The surface that this 76-residue minibinder covers on Imm1, an immunity protein from Micrococcaceae, is the exposed edge of a beta strand and the loops around it. Calculation alone decides whether each mutation helps, hurts or leaves binding as it is, and the structures too are computed rather than measured.

Target sequence: MASPAPATDLWWSATVRGEVDPDWHRLESAAQIADLVHALTDPRDKLILEDEPPTRYAQIMLLGDGLFMVEIAKRFEGRGAYNWRIGRGRAADEAANDPQDLVQFLQELTAAETIEVLVSWAQGHGLPLPYGAALRTYGTPPDPGLGV

Starting binder: MKEVKVEIKLYLRSGDVIEGEAEVDKLKEVMKAVDEFAEESMKNYPSLKSREDISTINITVIQKGKKMYIMLVYNQ

The two are predicted to dock like this:
């Protein structure tokens, strides 16, 4: 029997405790995202969300200590993908101003922050306050209207 | 002469684009220069009343003839 249509037209795959699920699963609703993020319990556990065919996707990795790396991407035929690391503003006394480290954003997010970003992105609502996205490249920069 | 040139474009939600340049001594000073340019632009542009009016900042960092591009995208 076919699964119900996903609320967001996204599919997910995860690596949990070193085990890669070989199948892609439809995302049942944006609310399911919280369960998927909380299932990531070991460092390097990963969650990938993407549409079909993949024109946009998100990759989430547990870094340790309850903190996650979140990357959101858009794919374009003939150019590959542009990837933004998601973060929020840094306090003035955090990390040095190094453009290679994207010092304007704190890019290690809690589970709650990760879920908030992913739910909004999955629903097509962009990034909620106070989040932003940073891309760094030595190649051709993306068009300014591209968005996340 | 300063070692790092910074080209800045502020893309506003209004559709306006504000451009500027700065020079700094060290790479670690780039984002301060960008912040100062944004603050100064608020004094001169009616469509830029607060940081929330900026949707995207494009930064080109030029050092020793090499270019690095940074794009910062803020909430919708």
């Amino acid at each position: 029997m076919a699964s119900p249509a996903p609320a967001t037209d996204l599919w997910w795959s995860a690596t949990v405790r070193g085990e890669v699920d070989p199948d892609w699963h439809r995302l049942e609703s944006a609310a399911q995202i919280a369960d998927l993020v909380h299932a990531l319990t070991d460092p390097r556990d990963k969650l990938i969300l993407e549409d079909e065919p993949p024109t946009r996707y998100a990759q989430i990795m547990l870094l340790g200590d309850g903190l996650f790396m979140v990357e959101i991407a858009k794919r374009f035929e003939g150019r590959g993908a542009y990837n933004w690391r998601i973060g929020r503003g840094r306090a003035a006394d955090e990390a040095a101003n190094d453009p290679q480290d994207l010092v304007q954003f704190l890019q290690e997010l809690t589970a709650a922050e990760t879920i908030e970003v992913l739910v909004s992105w999955a629903q097509g609502h962009g990034l909620p306050l106070p989040y932003g996205a940073a891309l760094r490249t030595y190649g051709t920069p993306p068009d300014p209207g591209l968005g996340v | 002469m300063k070692e790092v040139k910074v080209e800045i474009k502020l893309y506003l939600r209004s559709g306006d684009v504000i451009e500027g340049e700065a020079e700094v001594d060290k790479l670690k000073e780039v984002m301060k220069a960008v912040d100062e340019f944004a603050e100064e632009s608020m004094k001169n542009y009616p469509s830029l009343k607060s940081r929330e009016d900026i949707s995207t900042i494009n930064i080109t960092v030029i050092q020793k003839g090499k270019k690095m591009y940074i794009m910062l995208v803020y909430n919708q």

The binder's fourth strand pairs with that edge: its Y69, M71 and V73, followed by N75, form backbone hydrogen bonds with the target's T137, L135, A133 and Y131. Each mutant is built on the best design so far and compared with it, and only improvements are carried forward.

The first mutant is M31Q+D35A+L72Q. On the binder's first helix, M31 rests against target Q104 and D35 grazes it, while L72 on the fourth strand meets target F105 and A134. Predicted binding is sharply reduced, and the binder cannot be placed reliably. Making two hydrophobic contact residues polar may be responsible, though the three mutations cannot be separated.

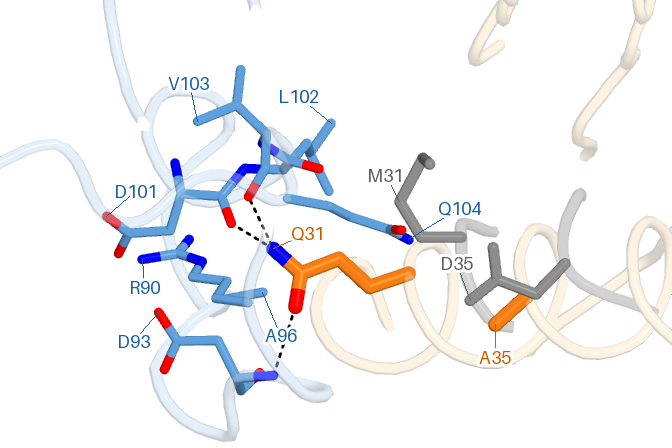
M31Q and D35A near target R90, V103 and Q104, with old side chains gray, new ones orange and target residues blue. Dashes in these pictures mark polar contacts in a single prediction; some don't hold up in repeat predictions, and the text doesn't count them.

K28F replaces a helix lysine that brushes target P99. Predicted binding is essentially unchanged. The phenylalanine only skims P99 and L102, probably burying too little surface to matter.

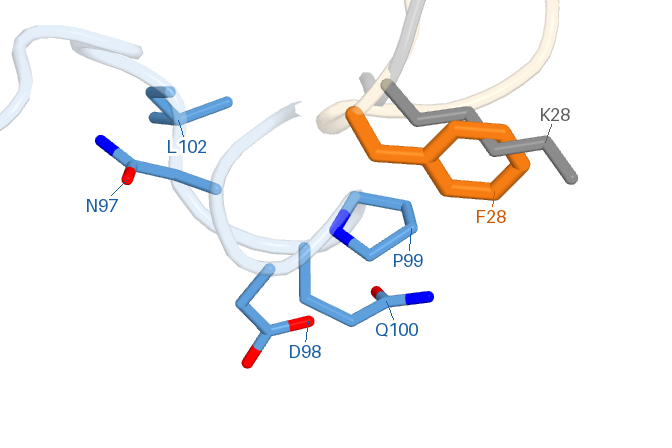
K28F beside target P99 and L102.

N58Q lengthens a third-strand side chain lying just within reach of target P144. The calculation favors it, and it is carried forward. The glutamine makes an equally faint contact with target P141, so the contacts do not explain the gain.

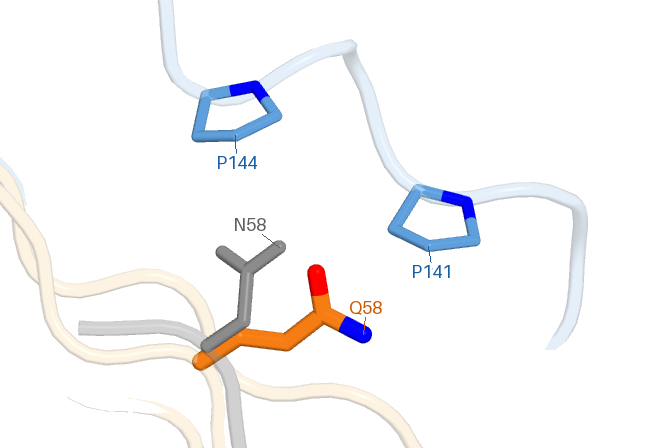
N58Q with target P141 and P144.

K28T returns to the helix lysine, which now has no consistent partner. The calculation is about neutral on it. Threonine grazes target P99 and Q100, again suggesting a peripheral position.

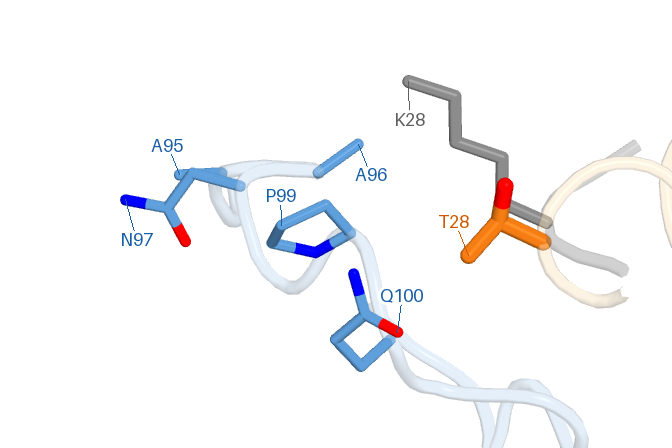
K28T near target P99 and Q100.

M68Y puts a ring on the fourth strand where methionine lies against target Y138. This mutant is a poorer predicted binder. Tyrosine reaches both R136 and Y138, and binder M31 picks up target V103, but the whole binder shifts. A rigid ring may fit here less easily than a flexible chain.

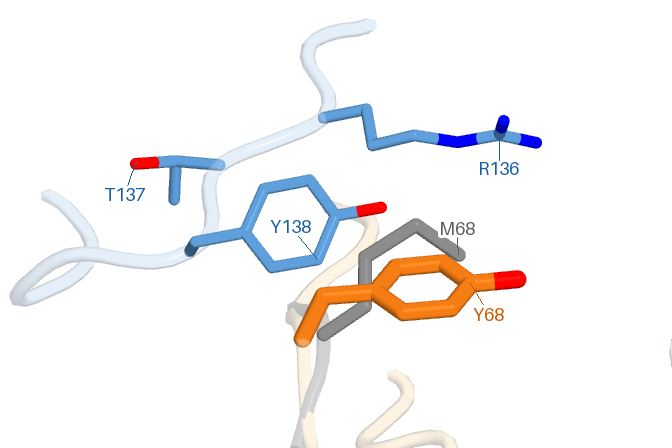
M68Y with target R136 and Y138, the old binder overlaid on the new pose.

K66E+M71Q alters two fourth-strand residues. K66 has no lasting contact, whereas M71 sits among target L135, P141, P142 and P144. Predicted affinity is higher, and both mutations are kept. E66 also lacks a partner, but Q71 retains the strand pairing and adds hydrogen bonds to target W84 and the backbone of P142. An amide of about methionine's length seems to suit these polar groups, although the charge reversal could also contribute.

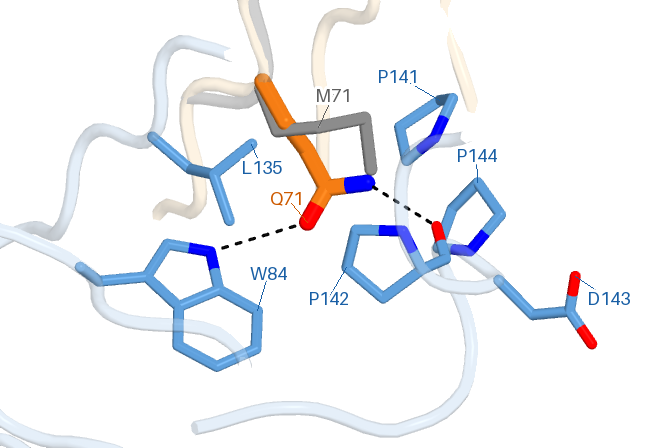
M71Q among target W84, L135 and P142.

In Y11E+L72S, the residues replaced are a first-strand tyrosine lying on target P144 and the leucine against target A134. The pair is computed to be strongly unfavorable. No dependable arrangement of the complex emerges, plausibly because two nonpolar contacts are removed together.

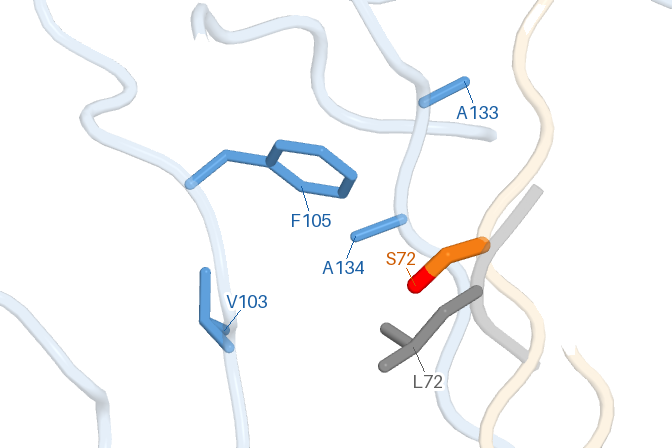
L72S near target F105 and A134.

M68R brings a positive charge to the position touching target Y138. Predicted affinity is much lower. Arginine makes only glancing contact with R136, T137 and Y138, and binder L27 loses target Q100. Repulsion from R136 is a reasonable guess; taken with the tyrosine result, the site appears to prefer a flexible, nonpolar chain.

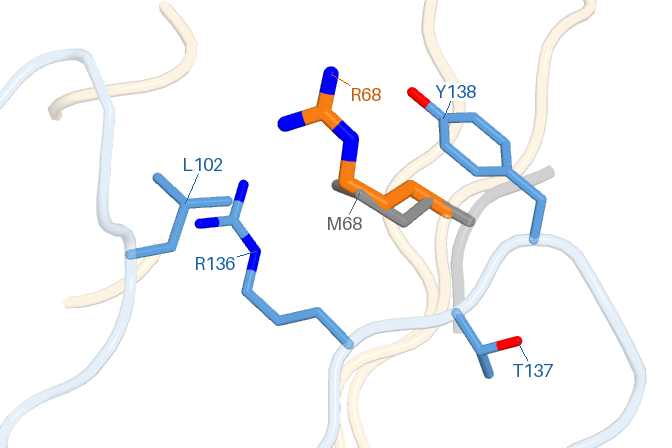
M68R beside target R136, T137 and Y138.

Y11W+M31Q+L72A changes the tyrosine on target P144, the methionine on L102 and Q104, and the leucine on A134. The calculation disfavors the combination. W11 still meets P144, Q31 hydrogen-bonds to Q104, and A72 touches target F105, but binder Q71 loses its bond to W84. Shrinking the leucine may loosen the strand, though any of the three could carry the cost.

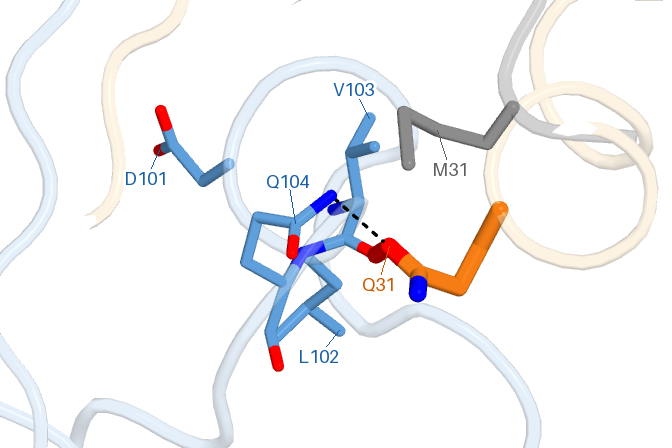
M31Q with target L102, V103 and Q104.

M31N+K32R+Q63Y replaces that same methionine, along with a helix lysine and a third-strand glutamine that have no regular partners. Predicted binding is greatly improved, making this the best design so far. N31 hydrogen-bonds to target Q104 and the backbone of V103, R32 lightly contacts target R90 and D93, and Y63 lies against target P99. Binder L27 trades target Q100 for A96, N97 and D98. A closer fit to this loop probably underlies the gain, but no single mutation can take the credit.

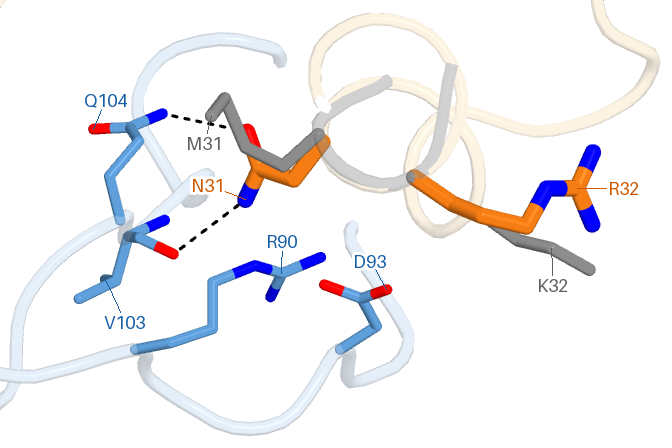
M31N and K32R near target R90, D93, V103 and Q104, the old binder overlaid on the new pose.

Q58F swaps out the glutamine that skims target P141, P142 and P144. Predicted affinity stays about level. The ring settles against these prolines, but binder T56 loses its packing with P144 and Q71 its hydrogen bond to P142, so gains and losses may cancel.

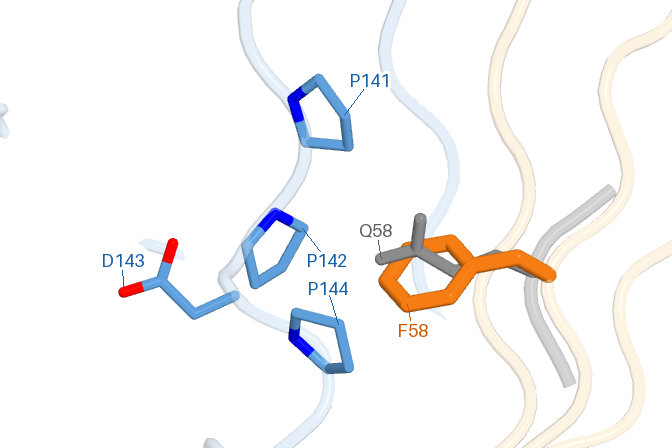
Q58F alongside target P141, P142 and P144.

Y11W+D35A alters the tyrosine on target P144 and the helix aspartate, which now forms a salt bridge with target R90. The result is a far poorer predicted binder. W11 keeps P144 and A35 meets target P99, but the salt bridge is gone and binder L27 leaves target A96 to D98. Losing the charge pair is a likely cause, although tryptophan is never tested alone.

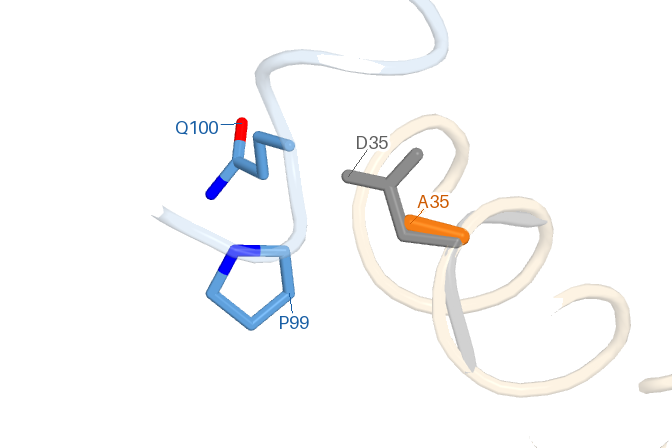
D35A with target P99 and Q100, the old binder overlaid on the new pose.

Y74F removes the hydroxyl from a fourth-strand ring that leans on target F105. This makes little difference to predicted binding. Phenylalanine keeps the contact, suggesting that the hydroxyl is dispensable.

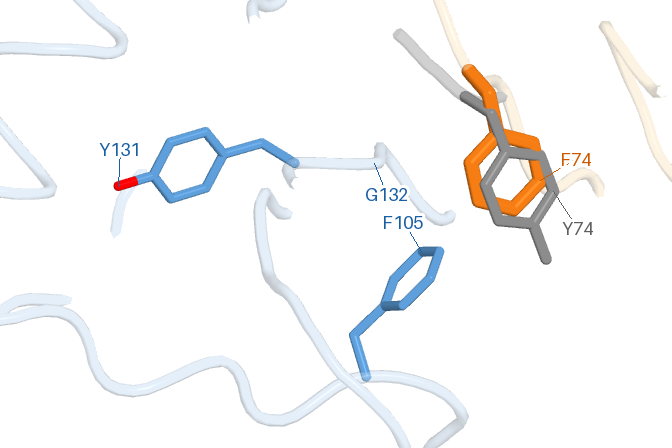
Y74F next to target F105 and Y131.

N31L+Q71Y exchanges two amides, the first hydrogen-bonded to target V103 and Q104, the second to W84 and P142. It is heavily disfavored by the calculation, which finds no trustworthy placement for the binder. Leucine's side chain cannot form hydrogen bonds, and tyrosine may be too bulky for the glutamine's site; either could be to blame.

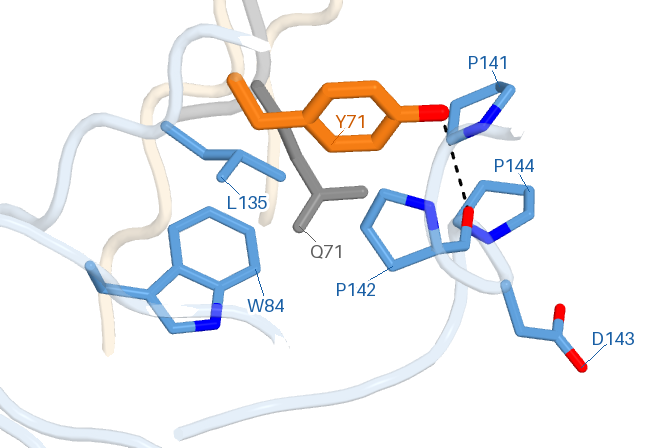
Q71Y among target W84, L135 and P142.

Y69Q+L72W+V73I reworks the pairing strand, where Y69 touches target G139 and P141, L72 touches Q104, F105 and A134, and V73 touches W84, G147 and V148. Predicted binding is reduced. The backbone pairing survives and W72 keeps the leucine's neighbors, but Q69 loses G139, I73 loses G147 and V148, and binder N31 parts from Q104. The large indole may disturb Q104, or the thinner packing nearby may matter more.

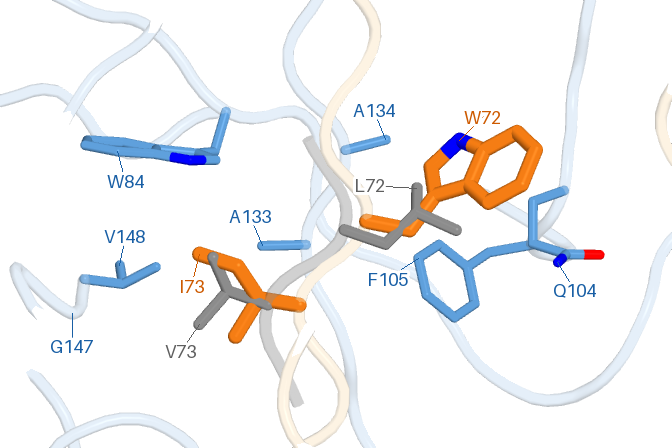
V73I and L72W with target W84, Q104, F105 and A134.

N31M+D35N+Q58I replaces the asparagine bonded to target V103 and Q104, the aspartate paired with R90, and the glutamine near the prolines. Predicted affinity is far lower. M31 rests on Q104, I58 meets P142 and P144, and N35 hydrogen-bonds to the target backbone at Q100, L102 and V103. The binder shifts, however, and its L27 leaves target A96 to D98. The new bonds apparently cannot make up for the lost arrangement.

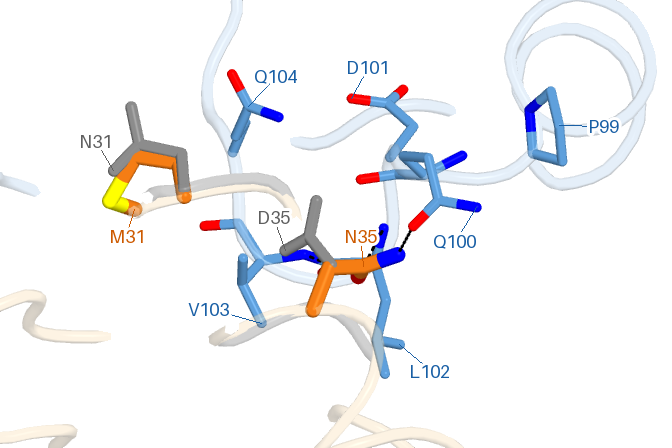
N31M and D35N along target P99 to Q104, the old binder overlaid on the new pose.

V61R substitutes arginine for a third-strand valine in contact with target P99. It is computed to be highly unfavorable. Arginine finds no stable partner, the binder moves, and its L27 again loses the loop. A long, charged chain probably cannot fit where valine meets the proline.

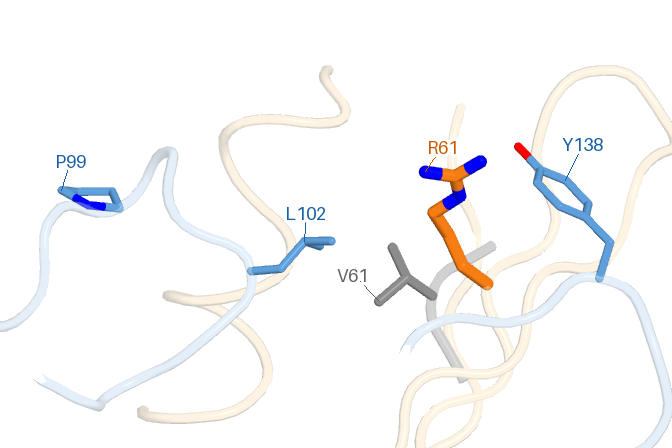
V61R near target P99, L102 and Y138.

V73L enlarges the valine that sits against target W84, G147 and V148. Predicted binding is roughly unchanged. Leucine gives up V148 but keeps W84, G147 and the backbone bond to A133, so the site seems to tolerate a slightly larger aliphatic group.

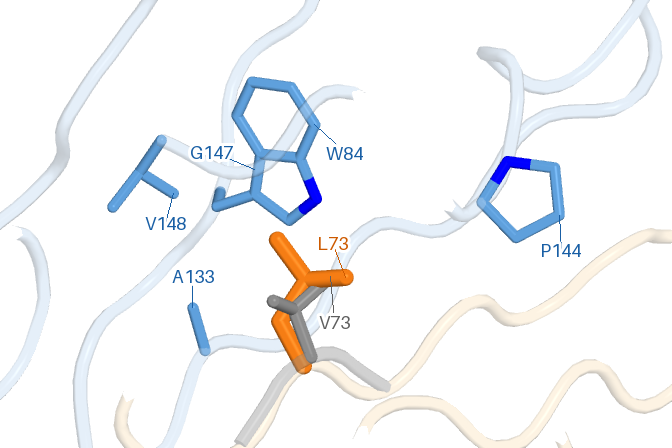
V73L with target W84, A133, G147 and V148.

The best design overall carries M31N+K32R+N58Q+Q63Y+K66E+M71Q. It is a far better predicted binder than the start, with a confidently modelled interface.

Final binder: MKEVKVEIKLYLRSGDVIEGEAEVDKLKEVNRAVDEFAEESMKNYPSLKSREDISTIQITVIYKGEKMYIQLVYNQ

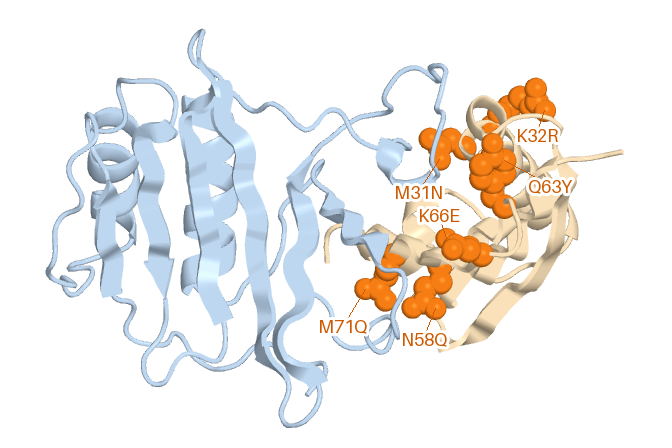
The final complex, with the target pale blue, the binder pale orange and side chains that differ from the start as orange spheres.

Against Imm1, the predictions favor a binder that pairs with the exposed strand through the backbone of its positions 69, 71, 73 and 75, with nonpolar support alongside. That means flexible methionine at 68, leucine at 72, valine or leucine at 73 and an aromatic ring at 74. Glutamine appears to suit position 71, where it reaches target W84 and P142.

Around the target's loop from R90 to Q104, the favored combination is a short amide at binder position 31, aspartate at 35 for the salt bridge, leucine at 27 along the loop, and valine at 61 with tyrosine at 63 against P99. Several of these preferences rest on mutations made together. Position 28 is tolerant, and 58 takes glutamine or phenylalanine about equally well.

The predictions argue against arginine at 61 or 68 and tyrosine at 68, and against combinations that remove L72, D35 or the amides at 31 and 71. Extra contacts are not expected to help if making them pulls the binder's L27 away from the target's A96 to D98.